The target is a ubiquitin-like domain-containing protein from Blepharisma stoltei.

Target sequence: MRITIEPERTLGIEAISVDPNYDDTIENVMCLISLKITTVSSSELELIYNGRLLPLSTTLDKQNIREGHTLQLKRRRTSCCTLL

Starting minibinder sequence: MSEEEVERMFLEVIEEAREAEDLEEAQRLLKEFYARIPLSRLSSPLLPLMVELQHQALREVARREARRANQ

Structure prediction before any mutation:
Amino acid sequence: MRITIEPERTLGIEAISVDPNYDDTIENVMCLISLKITTVSSSELELIYNGRLLPLSTTLDKQNIREGHTLQLKRRRTSCCTLL
Amino acid sequence: MSEEEVERMFLEVIEEAREAEDLEEAQRLLKEFYARIPLSRLSSPLLPLMVELQHQALREVARREARRANQ
Repeated sequence: MRITIEPERTLGIEAISVDPNYDDTIENVMCLISLKITTVSSSELELIYNGRLLPLSTTLDKQNIREGHTLQLKRRRTSCCTLL
Repeated sequence: MSEEEVERMFLEVIEEAREAEDLEEAQRLLKEFYARIPLSRLSSPLLPLMVELQHQALREVARREARRANQ
């Protein structure tokens, strides 16, 4: 299935499409994003769908994400270091 | 095309990227590869390894490019 990844403005990257399977985990989707976006580490990012943070261990079908849906890509707001 | 074939092609494009003159060419090679190969045909267990291999290759190209600039 094809889904669109819309990055937040501060990431400075354009929207991309990825073609995951329904049973792929969010972690797998982050890997697909990392292959296409070579300038930002996936460890600094998180995915949002319908205003909800997607845990890495859930799957696309468990979150009812379907063909043509859009996920938001944002910087992870971890407080243990200065933001880049 | 089989998953094994896609994996082999990925390894080949990584070696081409590692040999690139500069980072821009390496990234162009990868972008063109992803335009013709659907990543959904790749096995999930291999994706983290593929990400690591790509990161290592791009870091190597970037380091080599920086060394040339200092010469």

All structures and outcomes here come from computational prediction, with no experimental measurement of binding.

## Variant 1: Y34W and P48M

The swaps Y34W and P48M together rank worse than the starting design, which remains the baseline. Originally, Tyr34 in binder helix 2 rests against target Leu35, and Pro48 in binder helix 3 against target Cys31. The variant cannot be placed reliably on the target. The larger side chains may crowd these contacts, but their effects cannot be separated.

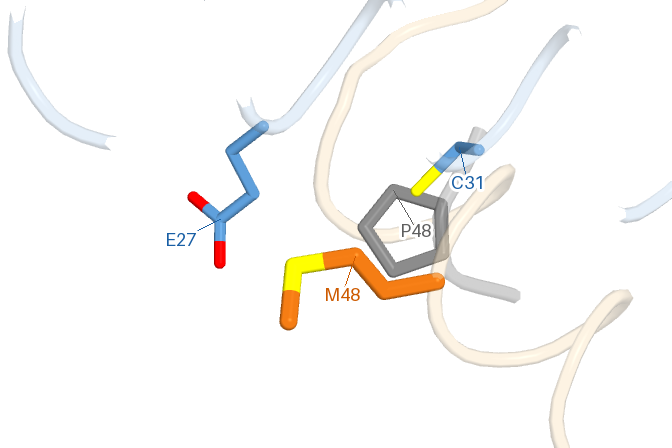
P48M near target Glu27 and Cys31, with the old side chain in gray, the new one in orange and target residues in blue. In every panel, a dashed line is a polar contact in that particular model; some don't hold up in repeat predictions, and the text doesn't count them.

## Variant 2: F10I and R28Q

Combining F10I in helix 1 with R28Q in helix 2 is predicted to stabilize the complex, and this variant becomes the baseline. Neither position contacts the target consistently, before or after. Elsewhere, binder Leu30 now meets target Thr38, and binder Ser40 gains contact with target Val18 and a backbone-to-backbone hydrogen bond with target Asp19. Binder Gln27 loses a hydrogen bond to target Thr38. The benefit appears indirect, perhaps through a change in how the helices settle.

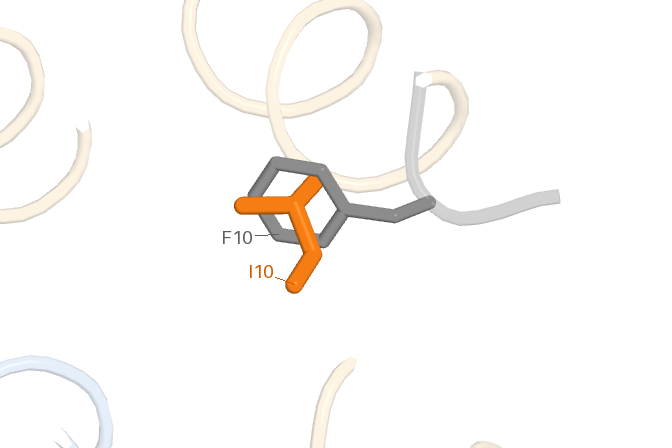
F10I, with no target residue near enough to draw.

## Variant 3: Q27T and L39N

With Q27T and L39N, the design ranks worse. In the baseline, Gln27 in binder helix 2 touches target Thr38 and hydrogen-bonds to its backbone, while Leu39 in the binder loop lies against target Leu32, Leu35 and Lys36. Both replacements only graze the target, and neighboring loop contacts with target Val18 and Asp19 disappear. Threonine probably lacks the reach of glutamine, and polar asparagine is a poor match for a leucine patch.

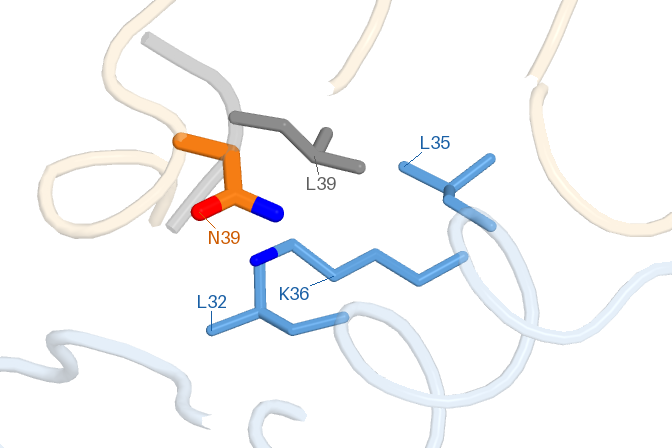
L39N beside target Leu32, Leu35 and Lys36.

## Variant 4: L58Q

The helix 3 swap L58Q is predicted to destabilize the complex. Binder Leu58 sits against target Thr38, and glutamine keeps that contact while adding a hydrogen bond to the threonine's backbone. The new bond may not repay the cost of removing an amide from water, whereas leucine can cover the nonpolar part of threonine without that penalty.

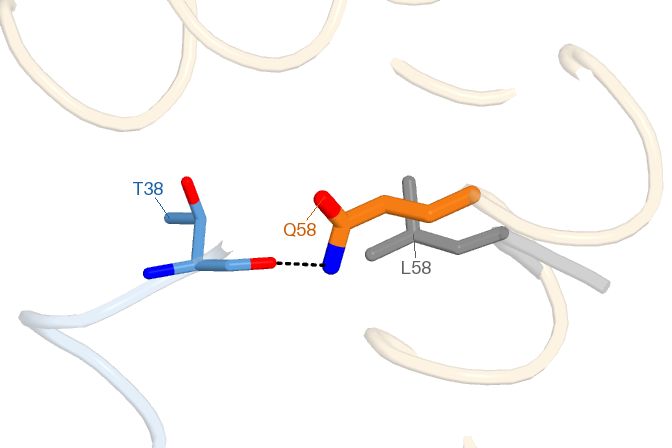
L58Q next to target Thr38.

## Variant 5: Y34I and L42V

Together, Y34I and L42V are predicted to be strongly damaging. Binder Ile34 still reaches target Leu35, but in the loop Val42 loses the hydrogen bond that the Leu42 backbone makes to target Asn28. Binder Ser40 also lets go of target Val18 and Asp19, and binder Gln27 no longer rests on target Thr38. Valine branches close to the backbone and may distort the loop, although Y34I could contribute too.

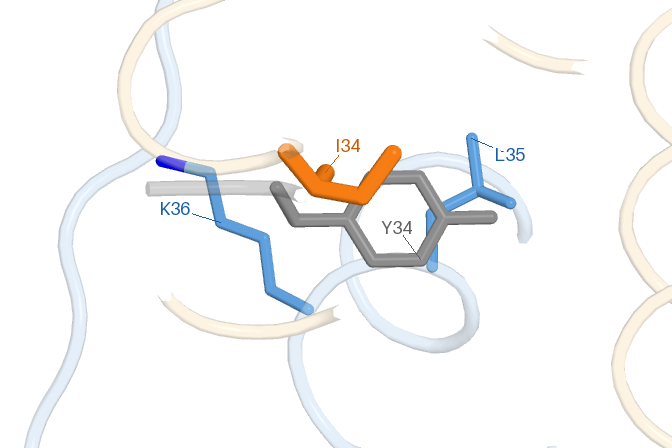
Y34I with target Leu35 and Lys36.

## Variant 6: L42Y

On its own, L42Y ranks worse than the baseline. The binder's backbone hydrogen bond to target Asn28 gives way to glancing contacts with target Asn28 and Leu32. A side chain can thus matter even where the interaction runs through the backbone, here possibly because the bulky ring shifts the loop.

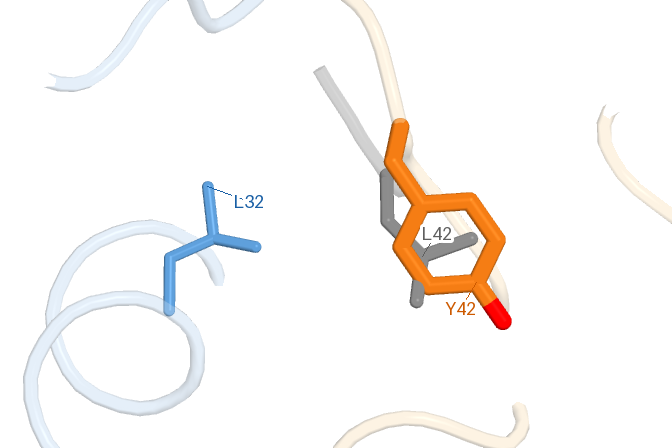
L42Y near target Leu32.

## Variant 7: Y34L and R41G

The pair Y34L and R41G is predicted to destabilize the complex. Binder Leu34 retains the contact with target Leu35. In the binder loop, Arg41 leans on target Asp19, whereas Gly41 forms backbone hydrogen bonds to target Asp19 and Asn21. Binder Leu42 gains contact with target Leu32, but binder Leu39 leaves target Leu32 and Leu35, and binder Ser40 leaves target Val18. Flexible glycine may let the loop rearrange at the expense of useful nonpolar packing.

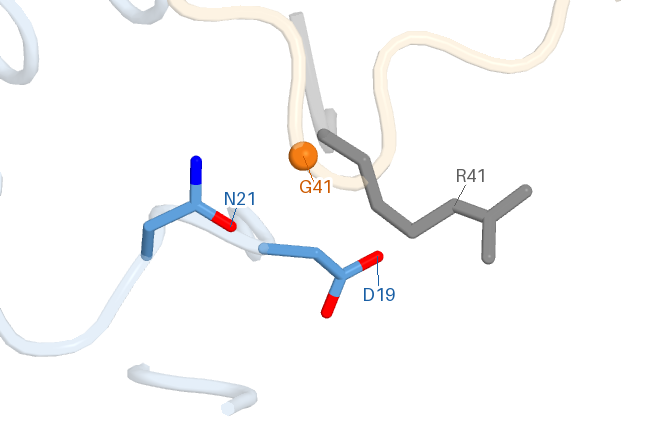
R41G alongside target Asp19 and Asn21.

## Variant 8: K31A and E52A

The swaps K31A in helix 2 and E52A in helix 3 are predicted to be advantageous, and both enter the baseline. Neither site has a persistent target contact in either design, though binder Ser40 gains a hydrogen bond to target Asp19. Alanine favors helical structure and may steady the fold, but neither swap can be credited individually.

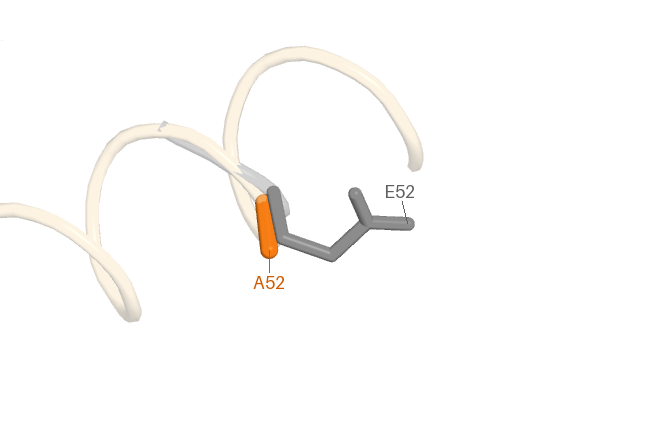
E52A, with no target residue within drawing range.

## Variant 9: H55D

H55D, in helix 3, ranks better and is carried forward as the new baseline. Binder His55 lies against target Ser41, which the shorter aspartate only brushes. No new contact explains the gain. Relief of crowding and the added negative charge are both possible causes.

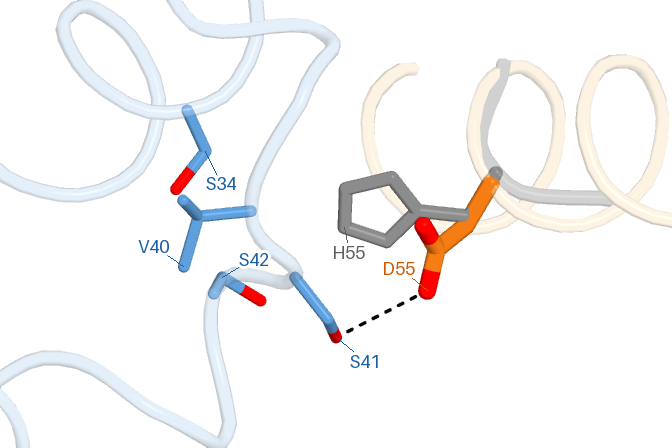
H55D with target Ser34, Val40, Ser41 and Ser42.

## Variant 10: I10Y and A35N

Introducing I10Y and A35N is predicted to be damaging. Both binder positions previously lack a lasting target contact; now Tyr10 reaches target Leu35, and Asn35 in helix 2 skims target Lys36. Further contacts form with target Ser34, Leu35 and Lys36, but binder Gln27 and Leu30 release target Thr38. The added contacts apparently do not make up for that loss.

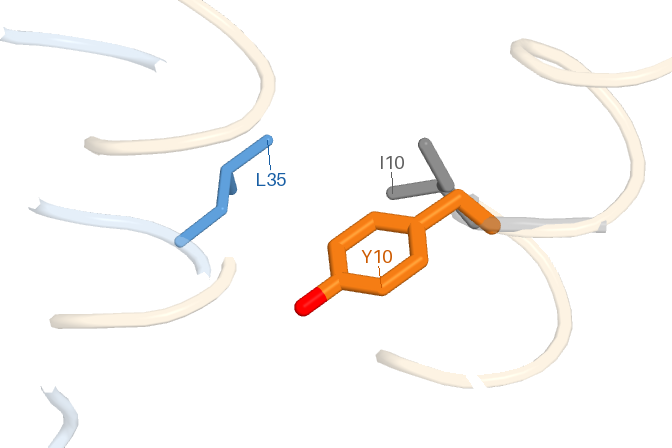
I10Y beside target Leu35.

## Variant 11: Q54K

The single swap Q54K, in helix 3, ranks far worse. Binder Gln54 both presses against target Leu35 and hydrogen-bonds to its backbone. Lysine bonds instead to the backbone of target Ser34 and Ile37. Binder Ile10 and Tyr34 gain contacts, but binder Leu39 detaches from target Leu32, Leu35 and Lys36. The longer, charged side chain seems to favor a shifted arrangement that sacrifices loop packing.

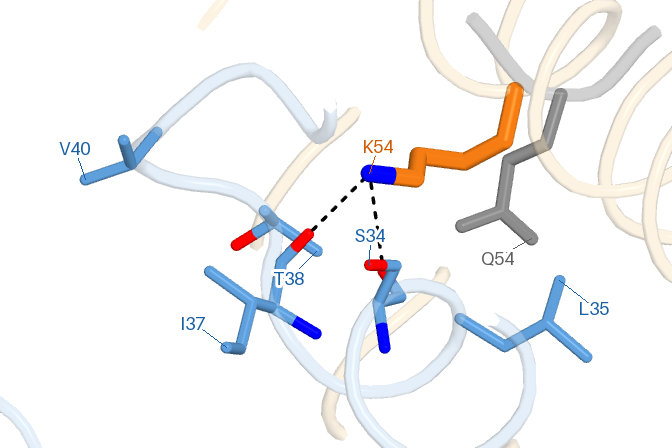
Q54K among target Ser34, Leu35, Ile37, Thr38 and Val40.

## Variant 12: P48K and Q56R

P48K with Q56R is predicted to destabilize the complex severely. Binder Lys48 trades proline's contact with target Cys31 for a salt bridge to target Glu27, while position 56, also in helix 3, makes no sustained contact as either residue. Binder Met50 and Gln54 gain interactions with target Leu35 and Ser34, respectively, but helix 2 loses interactions with target Thr38, and binder Leu39 leaves target Leu32. The salt bridge may come at the cost of the overall fit.

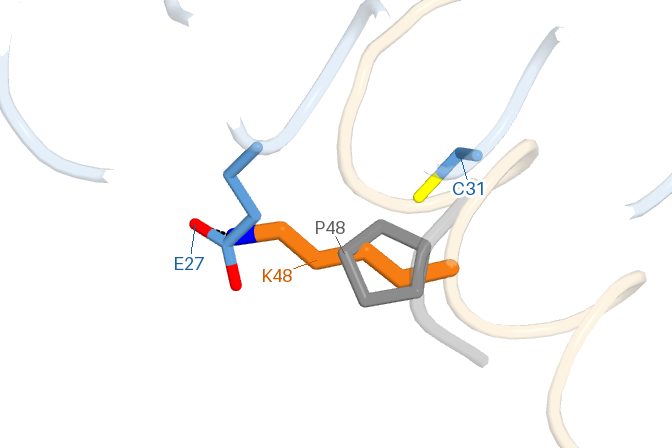
P48K with target Glu27 and Cys31.

## Variant 13: A35N

Alone, A35N is predicted to be tolerated, ranking about level with the baseline, and is not adopted. Neither alanine nor asparagine at this binder position holds a contact with the target. This suggests that the loss in variant 10 stems from I10Y, by itself or in combination.

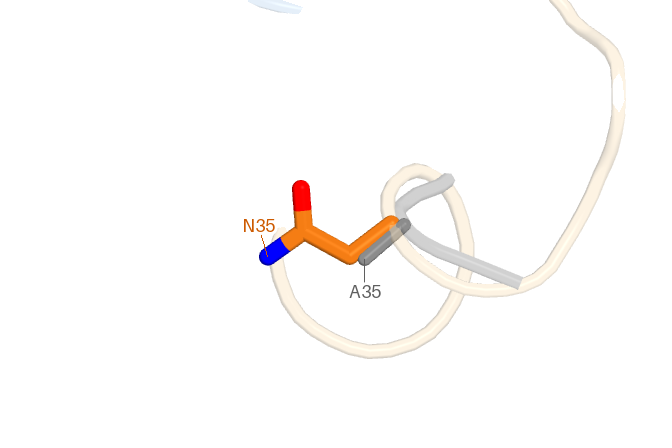
A35N, with no target residue close enough to show.

## Variant 14: P38M and P48K

The variant carrying P38M and P48K ranks far worse. Binder loop position 38 has no regular target contact before or after, and binder Lys48 again exchanges target Cys31 for Glu27. Binder Gln27 loses its bond to the target Thr38 backbone, and binder Ser40 separates from target Val18 and Asp19. Removing a loop proline may add flexibility, but P48K is the swap shared with variant 12.

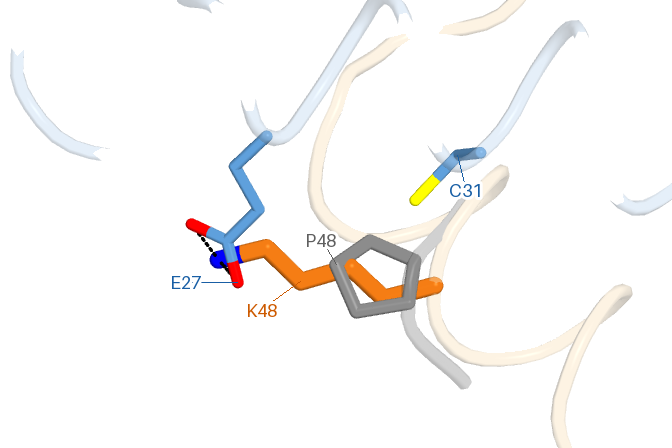
P48K near target Glu27 and Cys31.

## Variant 15: P48K and Q54K

Pairing P48K with Q54K is predicted to be damaging. Binder Lys48 forms the salt bridge to target Glu27, while binder Lys54 gives up target Leu35 for hydrogen bonds to target Ser34 and Val40 and contact with target Thr38. Binder Gln27 rearranges its contacts, and binder Leu30 and Leu39 lose target Thr38 and Leu32, respectively. The penalty is smaller than for Q54K alone, so the effects do not simply add.

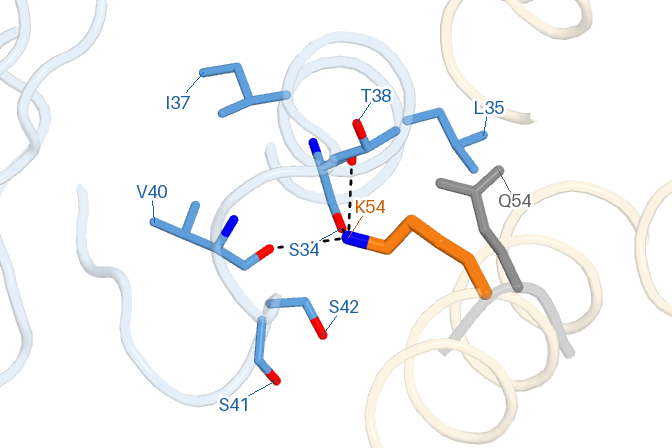
Q54K with nearby target residues, including Ser34, Leu35, Thr38 and Val40.

## Variant 16: P48K

By itself, P48K is predicted to destabilize the complex strongly. The salt bridge to target Glu27 again replaces the contact with target Cys31. Despite gains at binder Ser40, Met50 and Gln54, binder Gln27 and Leu30 both disengage from target Thr38. This swap is therefore sufficient for a large loss. Compact, rigid proline probably seats the start of helix 3 in a way that lysine cannot.

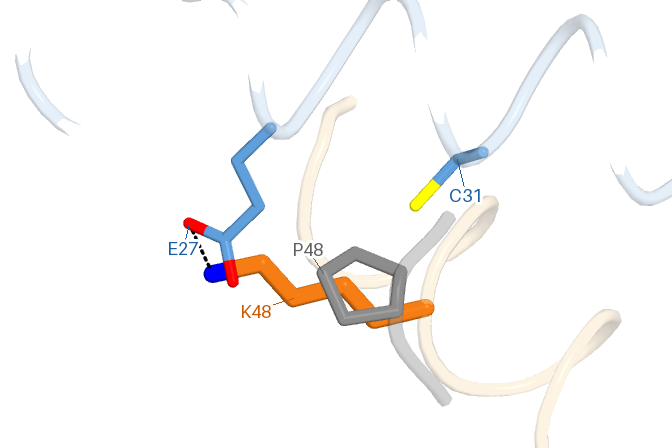
The lone P48K swap beside target Glu27 and Cys31.

## Variant 17: Q54I

Q54I ranks far worse than the baseline. No dependable binding arrangement emerges, so the new contacts cannot be described. Isoleucine's side chain cannot supply the hydrogen bond that binder Gln54 makes to the target Leu35 backbone. Taken with Q54K, this suggests that the site needs both the shape and the neutral amide of glutamine.

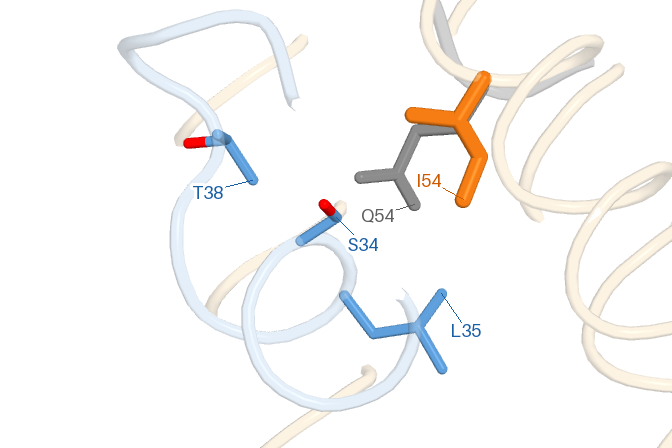
Q54I near target Ser34, Leu35 and Thr38.

## Variant 18: L42T

The loop swap L42T is predicted to be highly damaging. Binder Thr42 preserves the backbone hydrogen bond to target Asn28, but its neighbor Ser43 loses a hydrogen bond to target Asp24. That change hardly explains so large an effect. A smaller, polar, beta-branched residue may support the loop's shape less well than leucine.

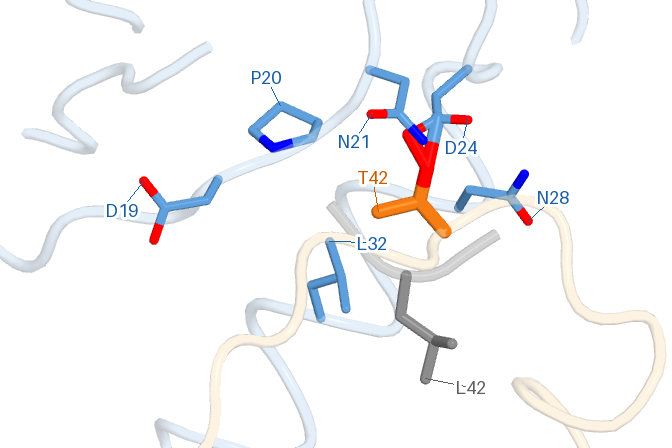
L42T, with the old binder overlaid on the new pose, near target Asp19, Asp24, Asn28 and Leu32.

## Variant 19: L42M and L47R

With L42M and L47R, the design ranks far worse. In the baseline, the binder's Leu42 backbone bonds to target Asn28, and Leu47 in binder helix 3 covers target Cys31 and Leu32. The variant's position on the target is too uncertain to assign contacts. Charged arginine on this nonpolar patch is a plausible cause, but L42M may share responsibility.

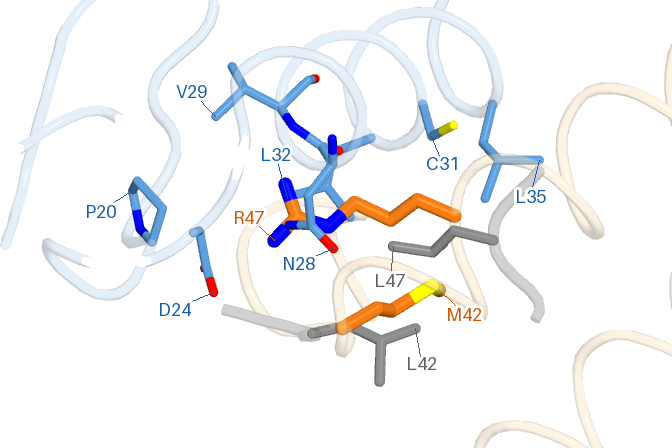
L47R and L42M, overlaid on the earlier design's pose, near target Asn28, Cys31, Leu32 and Leu35.

## Final design and target preferences

The best design is variant 9, which carries F10I, R28Q, K31A, E52A and H55D. It ranks far better than the start, and its interface is predicted with confidence.

Final sequence: MSEEEVERMILEVIEEAREAEDLEEAQQLLAEFYARIPLSRLSSPLLPLMVALQDQALREVARREARRANQ

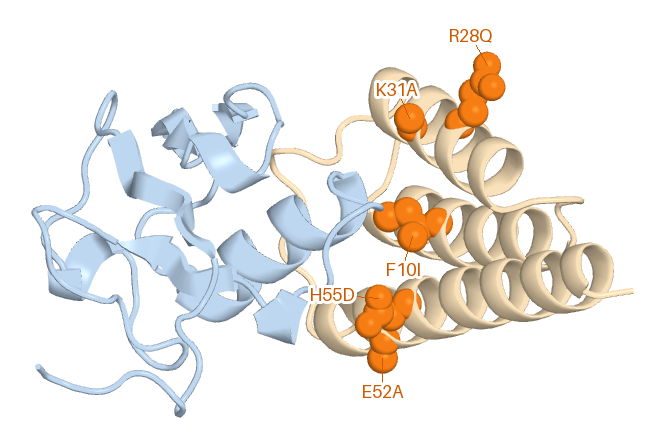
The final complex, with the target in pale blue, the binder in pale orange and side chains that differ from the start as orange spheres.

The predictions favor a binder that covers target Cys31, Leu32 and Leu35 with largely nonpolar side chains, here Tyr34, Leu39, Leu47, Pro48 and Val51. Single swaps give the clearest support for proline at binder position 48 and for glutamine at 54, whose amide reaches the target Leu35 backbone. Around target Thr38, the favored arrangement uses binder Gln27, Leu30 and Leu58, with leucine preferred over glutamine at 58. At the other end, binder residues 40 to 43 meet target Val18, Asp19, Asp24 and Asn28, largely through hydrogen bonds, and leucine is the best residue tried at 42.

The predicted gains come from swaps outside these central contacts, including aspartate at the peripheral binder position 55. The predictions argue against lysine at binder position 48, lysine or isoleucine at 54, and threonine or tyrosine at 42. Less certainly, because the swaps come in pairs, they also disfavor replacing binder Tyr34 or putting polar or charged residues at 39 and 47. They do not favor a new hydrogen bond or salt bridge that comes at the cost of existing nonpolar packing.